User: How does this antibody Fv sit on its target, a Burkholderia TonB C-terminal domain-containing protein?

Target: MPAATAGERPDDTTPHAMPDAGQTRVESPVSAAPAQPRFVAHPECALVTPDYPPQSLRTGEHGTALVELETDAAGRVIAARVVTGSGYPRLDAAAREAALASRCAPYLENGVRSPMRARVPITFNLDE

Starting design: VH: QITLKESGPTLVKPTQTLTLTCTVSGFSVSRYAVHWIRQPPGKALEWLGVIYSIDFKNYNAAFMSRLTITKDNSKNQVVLTMNNMDPVDTATYYCARTFGGGYLLAYWGQGTLVTVSS VL: DIQMTQSPSSLSASVGDRVTITCKASQDISNRLAWYQQKPGKAPKLLIYDTSTRFTGVPDRFSGSGYGTDFTFTISSLQPEDIATYFCQQTRITPLTFGQGTKLEIK

Folding the sequences together gives this model.
Amino acid sequence: MPAATAGERPDDTTPHAMPDAGQTRVESPVSAAPAQPRFVAHPECALVTPDYPPQSLRTGEHGTALVELETDAAGRVIAARVVTGSGYPRLDAAAREAALASRCAPYLENGVRSPMRARVPITFNLDE
Amino acid sequence: QITLKESGPTLVKPTQTLTLTCTVSGFSVSRYAVHWIRQPPGKALEWLGVIYSIDFKNYNAAFMSRLTITKDNSKNQVVLTMNNMDPVDTATYYCARTFGGGYLLAYWGQGTLVTVSS
Amino acid sequence: DIQMTQSPSSLSASVGDRVTITCKASQDISNRLAWYQQKPGKAPKLLIYDTSTRFTGVPDRFSGSGYGTDFTFTISSLQPEDIATYFCQQTRITPLTFGQGTKLEIK
Repeated sequence: MPAATAGERPDDTTPHAMPDAGQTRVESPVSAAPAQPRFVAHPECALVTPDYPPQSLRTGEHGTALVELETDAAGRVIAARVVTGSGYPRLDAAAREAALASRCAPYLENGVRSPMRARVPITFNLDE
Repeated sequence: QITLKESGPTLVKPTQTLTLTCTVSGFSVSRYAVHWIRQPPGKALEWLGVIYSIDFKNYNAAFMSRLTITKDNSKNQVVLTMNNMDPVDTATYYCARTFGGGYLLAYWGQGTLVTVSS
Repeated sequence: DIQMTQSPSSLSASVGDRVTITCKASQDISNRLAWYQQKPGKAPKLLIYDTSTRFTGVPDRFSGSGYGTDFTFTISSLQPEDIATYFCQQTRITPLTFGQGTKLEIK
């Protein structure tokens, strides 16, 4: 029983001449990983009071952090990052936690609940 | 000394738009949020919304379809606009500033009674 | 929205009496509760925040306690100038919400 080793499909057979040389650019990849959720300029969110860090109270640190939050389709906050800091890292960390504990109304896009991104202020005041 | 004062019309007809101005001194609206609260006669206080030191607003959902809060940093003023007034909107309207963190309303204007009536 | 329910709606007490007012939140607000005094024709005045901390200038006879959903406001020895309506407010989350008030009269 002979072995058929060249099974490979040959086929090779092709004369070598392919110069399909480049000319036009190739438009792959289709890396349209899902786009980021839509940015909503005027979100309807219930914002939680931040926990004022004790060290910040003692040293007189104050200001407002602008926090970008991301919600799922139900309006639950699933991610947050500070995009404009208060000037103090401790306040920025507390602001991120307050945003994570906050919640928003479901965002509707064409009548359908959808994830969103939005920016919300979290404020730390000391002055009387 | 921190002060806030509400000004505007005291009588409004149904369907008209109410515009109230909160003029503040002793602090800057560019650094502090200002809240609007109203109190119908004999009833509980109702929070209407807030405008933050940055130009961001957060409205009570019950009013948001007809409520706008704006500010003018150079005049140190915050403006409430409420469309389509109805007799049930008769109330004393206050502006207020917080103390400390969060939502502790320590500094209030004297309030202005707005009556909505034909 | 977090509903705040006060009890009683009114009460009458004598000078020197201990007065107690309660406030219930419809959801856990931890210690994020404030108490206000309001006299007729005047704006509310902040008395107590974070359940038990007195605001500047508030006399020692005013105090608060509680946690979670059940809160108490106490005037230890009622004075004539304490005639007012008293409100609780949750300060945990927007929208800010207030109790319906307790009208205190002196007999």

Expert: The structures and binding effects here are model predictions, not experimental findings. H: and L: mark the antibody's heavy and light chains, each numbered sequentially; target residues have no prefix.

The light chain follows the target's Ala46–Asp51 loop, largely through backbone hydrogen bonds. In CDR-H2, H:Tyr52, H:Ile54 and H:Phe56 gather around Pro121 on a strand, while H:Tyr32 of CDR-H1 rests against Asn125.

User: What happens with valine in place of L:Arg32 and leucine in place of L:Thr94?

Expert: Predicted affinity falls sharply, and no reliable pose emerges. L:Arg32 normally forms a salt bridge with Asp51 and hydrogen-bonds to Pro50's backbone, while L:Thr94 bonds to Leu47's backbone. Hydrocarbon side chains cannot make such bonds, a likely cause, though neither mutation is tested alone.

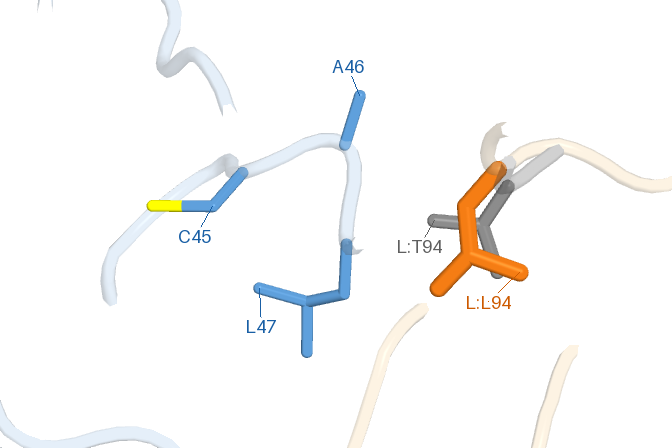
Leucine in place of L:Thr94, overlaid on the earlier pose near Cys45, Ala46 and Leu47 (old side chain gray, new orange, target blue). In every panel, a dashed line is a polar contact in that particular model; the description keeps to bonds found in a majority of the models.

User: And leucine in place of H:Tyr103?

Expert: Predicted affinity falls. Tyrosine hydrogen-bonds to Leu47's backbone and lies against Thr49, whereas leucine only grazes Thr49. It probably lacks the reach and polar tip this loop suits.

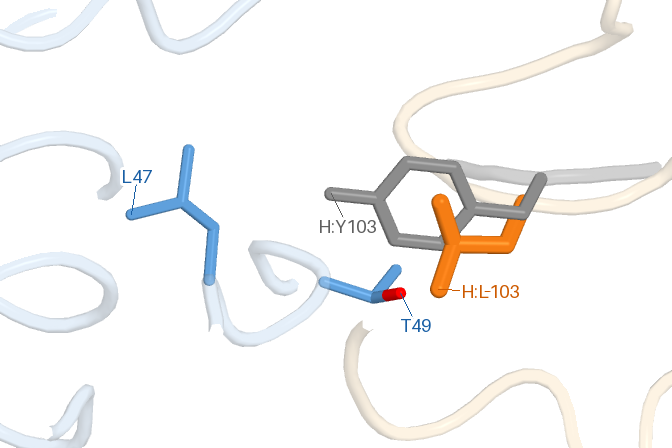
Leucine in place of H:Tyr103, beside Leu47 and Thr49.

User: What about phenylalanine in place of H:Tyr32 with glycine in place of H:Tyr52?

Expert: There is a large fall in predicted affinity, and the candidate cannot be placed with confidence. One mutation removes a hydroxyl near Asn125, the other a whole ring from against Pro121. Either loss could matter.

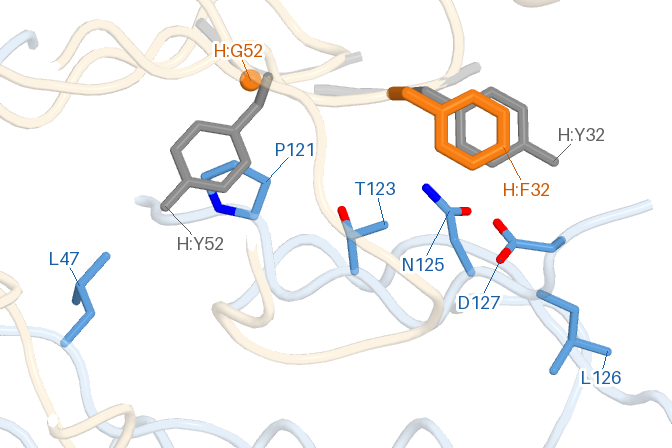
Phenylalanine in place of H:Tyr32 and glycine in place of H:Tyr52, with Pro121 and Asn125.

User: Serine in place of H:Arg31, plus leucine in place of H:Phe56?

Expert: Predicted affinity falls steeply, leaving the pose uncertain. H:Arg31 only brushes His62 and Asn125, while H:Phe56 nestles against Pro43, Val120 and Pro121. That makes the ring the likelier loss, although the effects are not separated.

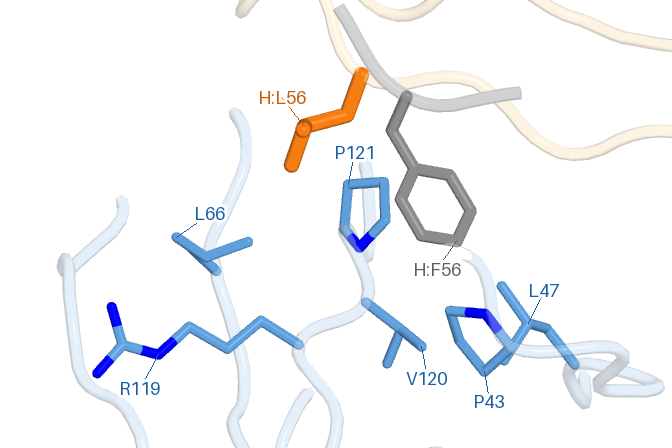
Leucine in place of H:Phe56, near Pro43, Val120 and Pro121.

User: How does tyrosine in place of L:Phe55 fare?

Expert: Predicted affinity rises, making this the best design so far. Phenylalanine has no lasting target contact, but tyrosine touches Asp127 and hydrogen-bonds to it. The added hydroxyl, a good partner for a carboxylate, probably explains the gain.

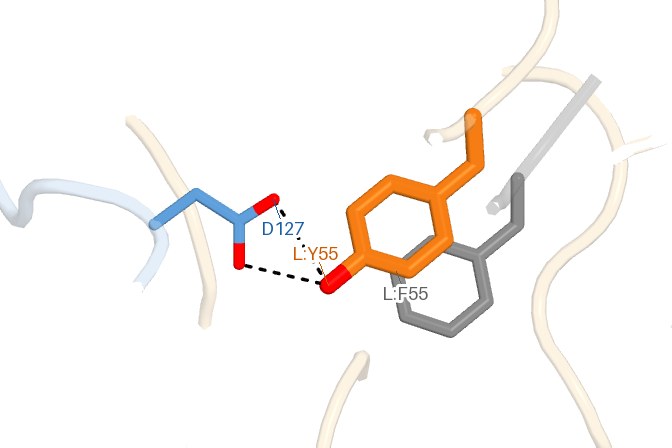
Tyrosine in place of L:Phe55, beside Asp127.

User: On that design, what does asparagine in place of H:Gly102 do?

Expert: It lowers predicted affinity, so glycine stays. A backbone hydrogen bond to Thr49 gives way to packing. The light chain gains bonds to Thr49 and H:Arg97 gains a salt bridge with Asp127, but L:Tyr55 loses Asp127 and H:Gly100 loses its bond to Asn125. The side chain may shift CDR-H3 unfavorably.

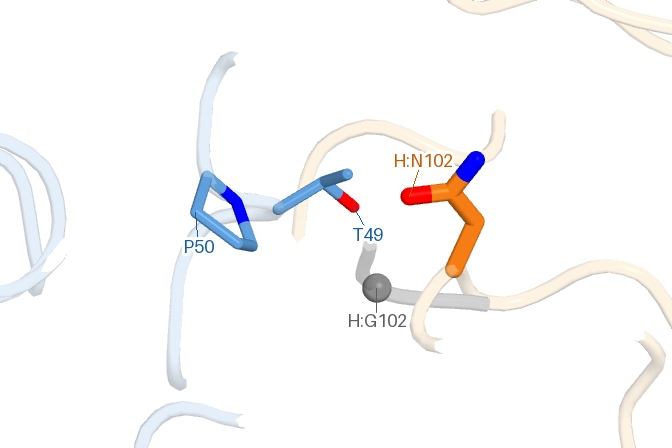
Asparagine in place of H:Gly102, with Thr49 and Pro50.

User: And tyrosine in place of H:Phe99 with aspartate in place of H:Gly100?

Expert: Predicted affinity falls far below the best design so far, with no dependable pose. H:Phe99 ordinarily leans on Asp127, and H:Gly100 pairs backbones with Asn125. A negative charge near Asp127 could be repelled, but the tyrosine may also contribute.

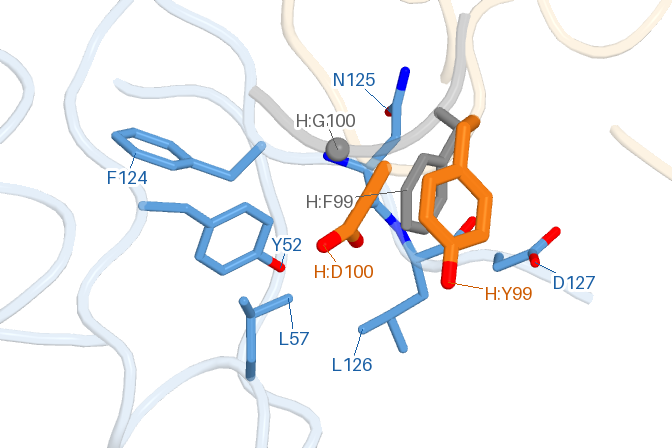
Tyrosine in place of H:Phe99 and aspartate in place of H:Gly100, overlaid on the earlier pose near Asn125 and Asp127.

User: What about valine in place of H:Ser53?

Expert: This mutation raises predicted affinity and is kept. Serine hardly reaches Thr64, whereas valine's branched side chain sits against it. H:Tyr52 and H:Phe56 also gain contact with Leu47, so snugger nonpolar packing plausibly helps, even though some other contacts with Leu47 and Thr49 are lost.

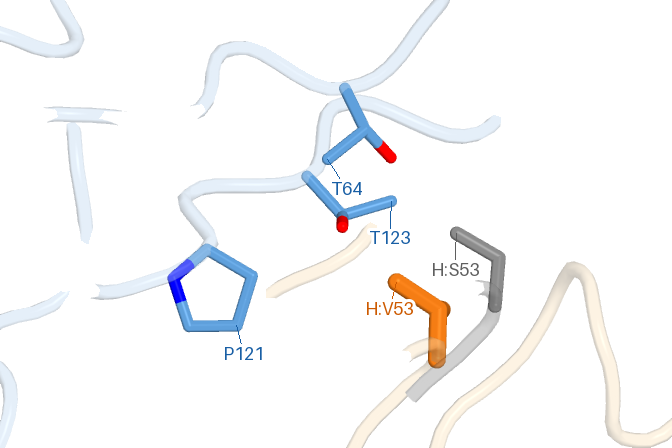
Valine in place of H:Ser53, near Thr64, Pro121 and Thr123.

User: Aspartate in place of H:Asn58, together with glutamate in place of H:Arg97?

Expert: Predicted affinity falls heavily, and the pose is unresolved. H:Asn58 hydrogen-bonds to Cys45's backbone, while H:Arg97 pairs with Asp127 and bonds to Glu128's backbone. Both mutations turn hydrogen-bond donors into acids near acidic target residues, which probably disfavors binding.

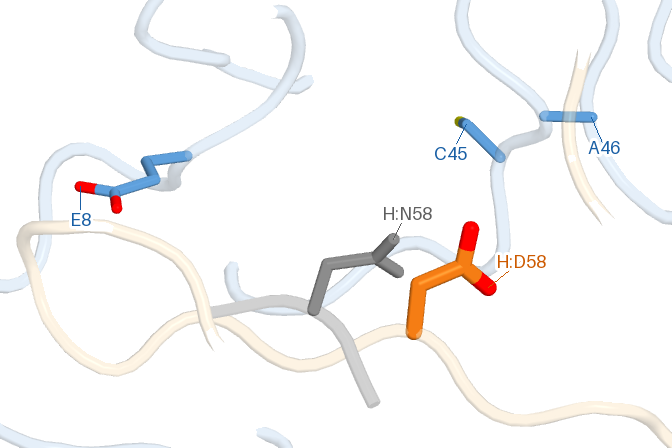
Aspartate in place of H:Asn58, with Cys45 and Ala46.

User: How about histidine in place of H:Gly102?

Expert: Predicted affinity is essentially unchanged, and glycine is retained. In the best design so far, glycine merely skims Thr49; histidine skims Pro50 instead. Unlike asparagine earlier, it has no Thr49 hydrogen bond to forfeit, which may explain the tolerance.

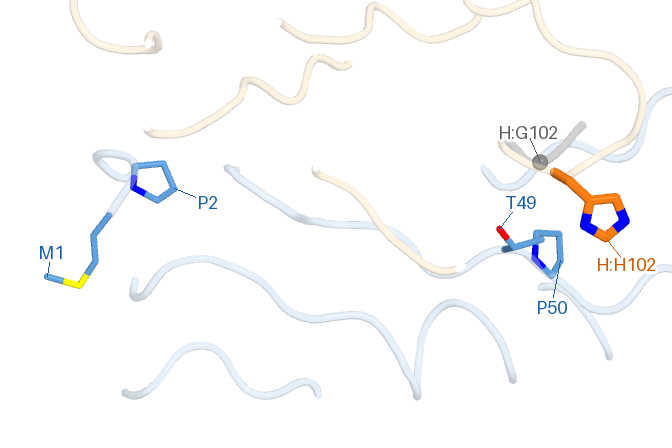
Histidine in place of H:Gly102, near Thr49 and Pro50.

User: What follows from phenylalanine in place of H:Ile54 and arginine in place of H:Tyr107?

Expert: Predicted affinity rises, and both mutations carry forward. Arginine replaces a hydrogen bond to Asp127 with a salt bridge. Phenylalanine trades isoleucine's packing against Pro121 for light contact with Thr64, Leu66 and Pro121. Elsewhere, H:Val53 reaches Pro121 and H:Ile2 meets Glu128. Charge pairing is a plausible reason, but neither mutation can be credited alone.

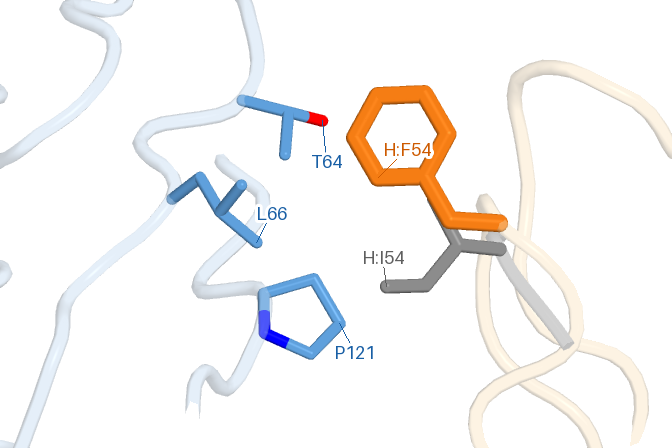
Phenylalanine in place of H:Ile54, with Thr64, Leu66 and Pro121.

User: And arginine in place of H:Gly100 with asparagine in place of H:Arg107?

Expert: Predicted affinity holds about level, so neither is adopted. H:Arg100 exchanges glycine's backbone bond to Asn125 for packing against the target's Tyr52 and Leu57. H:Asn107 gives up the Asp127 salt bridge, and contacts with Glu128 disappear elsewhere. The new packing may offset these losses.

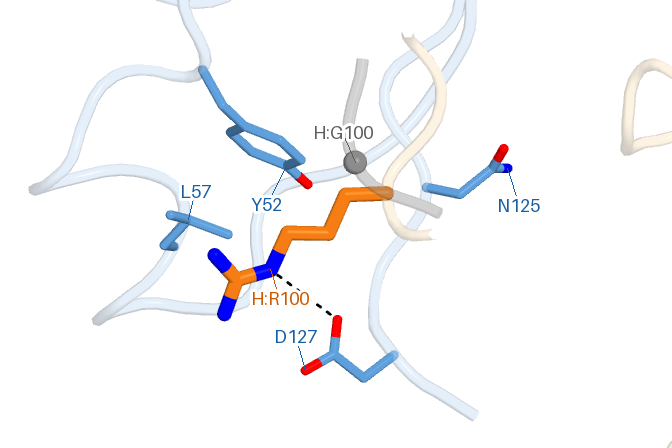
Arginine in place of H:Gly100, near the target's Tyr52, Leu57 and Asn125.

User: Leucine in place of H:Phe56, this time with arginine in place of H:Phe99?

Expert: The candidate's predicted affinity falls markedly. Leucine keeps Val120 and Pro121 but loses Pro43 and Leu47. Arginine adds a salt bridge with Asp127, yet H:Arg31 and H:Tyr32 lose hydrogen bonds along Asn125–Glu128. The extra charge pair apparently cannot compensate.

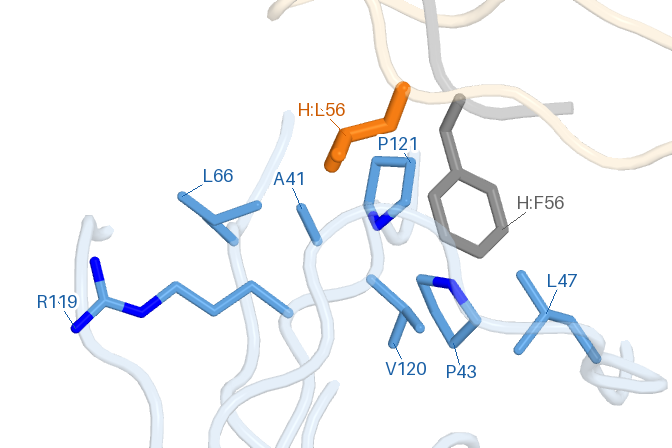
Leucine in place of H:Phe56, among Pro43, Leu47, Val120 and Pro121.

User: What does tyrosine in place of H:Phe99 do alone?

Expert: Predicted affinity falls, so phenylalanine stays. Tyrosine still lies against Asp127 and also reaches Leu126, so the contacts do not explain the decline.

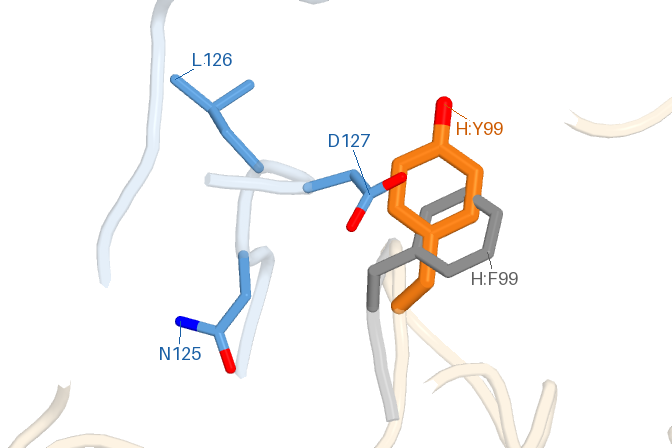
Tyrosine in place of H:Phe99, beside Asn125, Leu126 and Asp127.

User: Which design comes out best overall?

Expert: It combines L:Tyr55, H:Val53, H:Phe54 and H:Arg107, with a confidently modelled interface and predicted affinity far above the start.

Its sequence: VH: QITLKESGPTLVKPTQTLTLTCTVSGFSVSRYAVHWIRQPPGKALEWLGVIYVFDFKNYNAAFMSRLTITKDNSKNQVVLTMNNMDPVDTATYYCARTFGGGYLLARWGQGTLVTVSS VL: DIQMTQSPSSLSASVGDRVTITCKASQDISNRLAWYQQKPGKAPKLLIYDTSTRYTGVPDRFSGSGYGTDFTFTISSLQPEDIATYFCQQTRITPLTFGQGTKLEIK

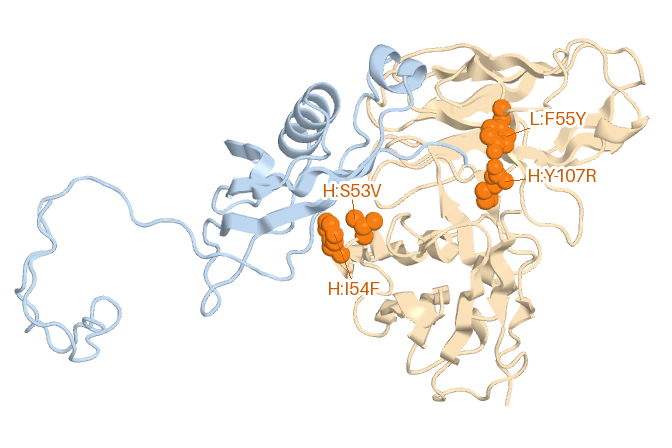
The whole final complex, with the target pale blue, the binder pale orange and the mutated side chains as orange spheres.

User: What does this target want from a binder?

Expert: The predictions favor three features. Along the Cys45–Asp51 loop, they favor hydrogen bonds to the target's backbone, as from H:Tyr103, H:Asn58 and CDR-L3, with L:Arg32 opposite Asp51. Around Leu47, Thr64 and Pro121, they favor nonpolar packing from a small branched residue at H:53 and probably aromatic rings at H:52 and H:56. At the acidic Asp127–Glu128 end, they favor donors and positive charges such as L:Tyr55, H:Arg97 and H:Arg107.

They disfavor leucine at H:103, tyrosine at H:99 and asparagine at H:102. Paired mutations also suggest avoiding acids near the target's acidic residues, smaller side chains at H:52 or H:56, and nonpolar replacements for the light chain's polar contacts.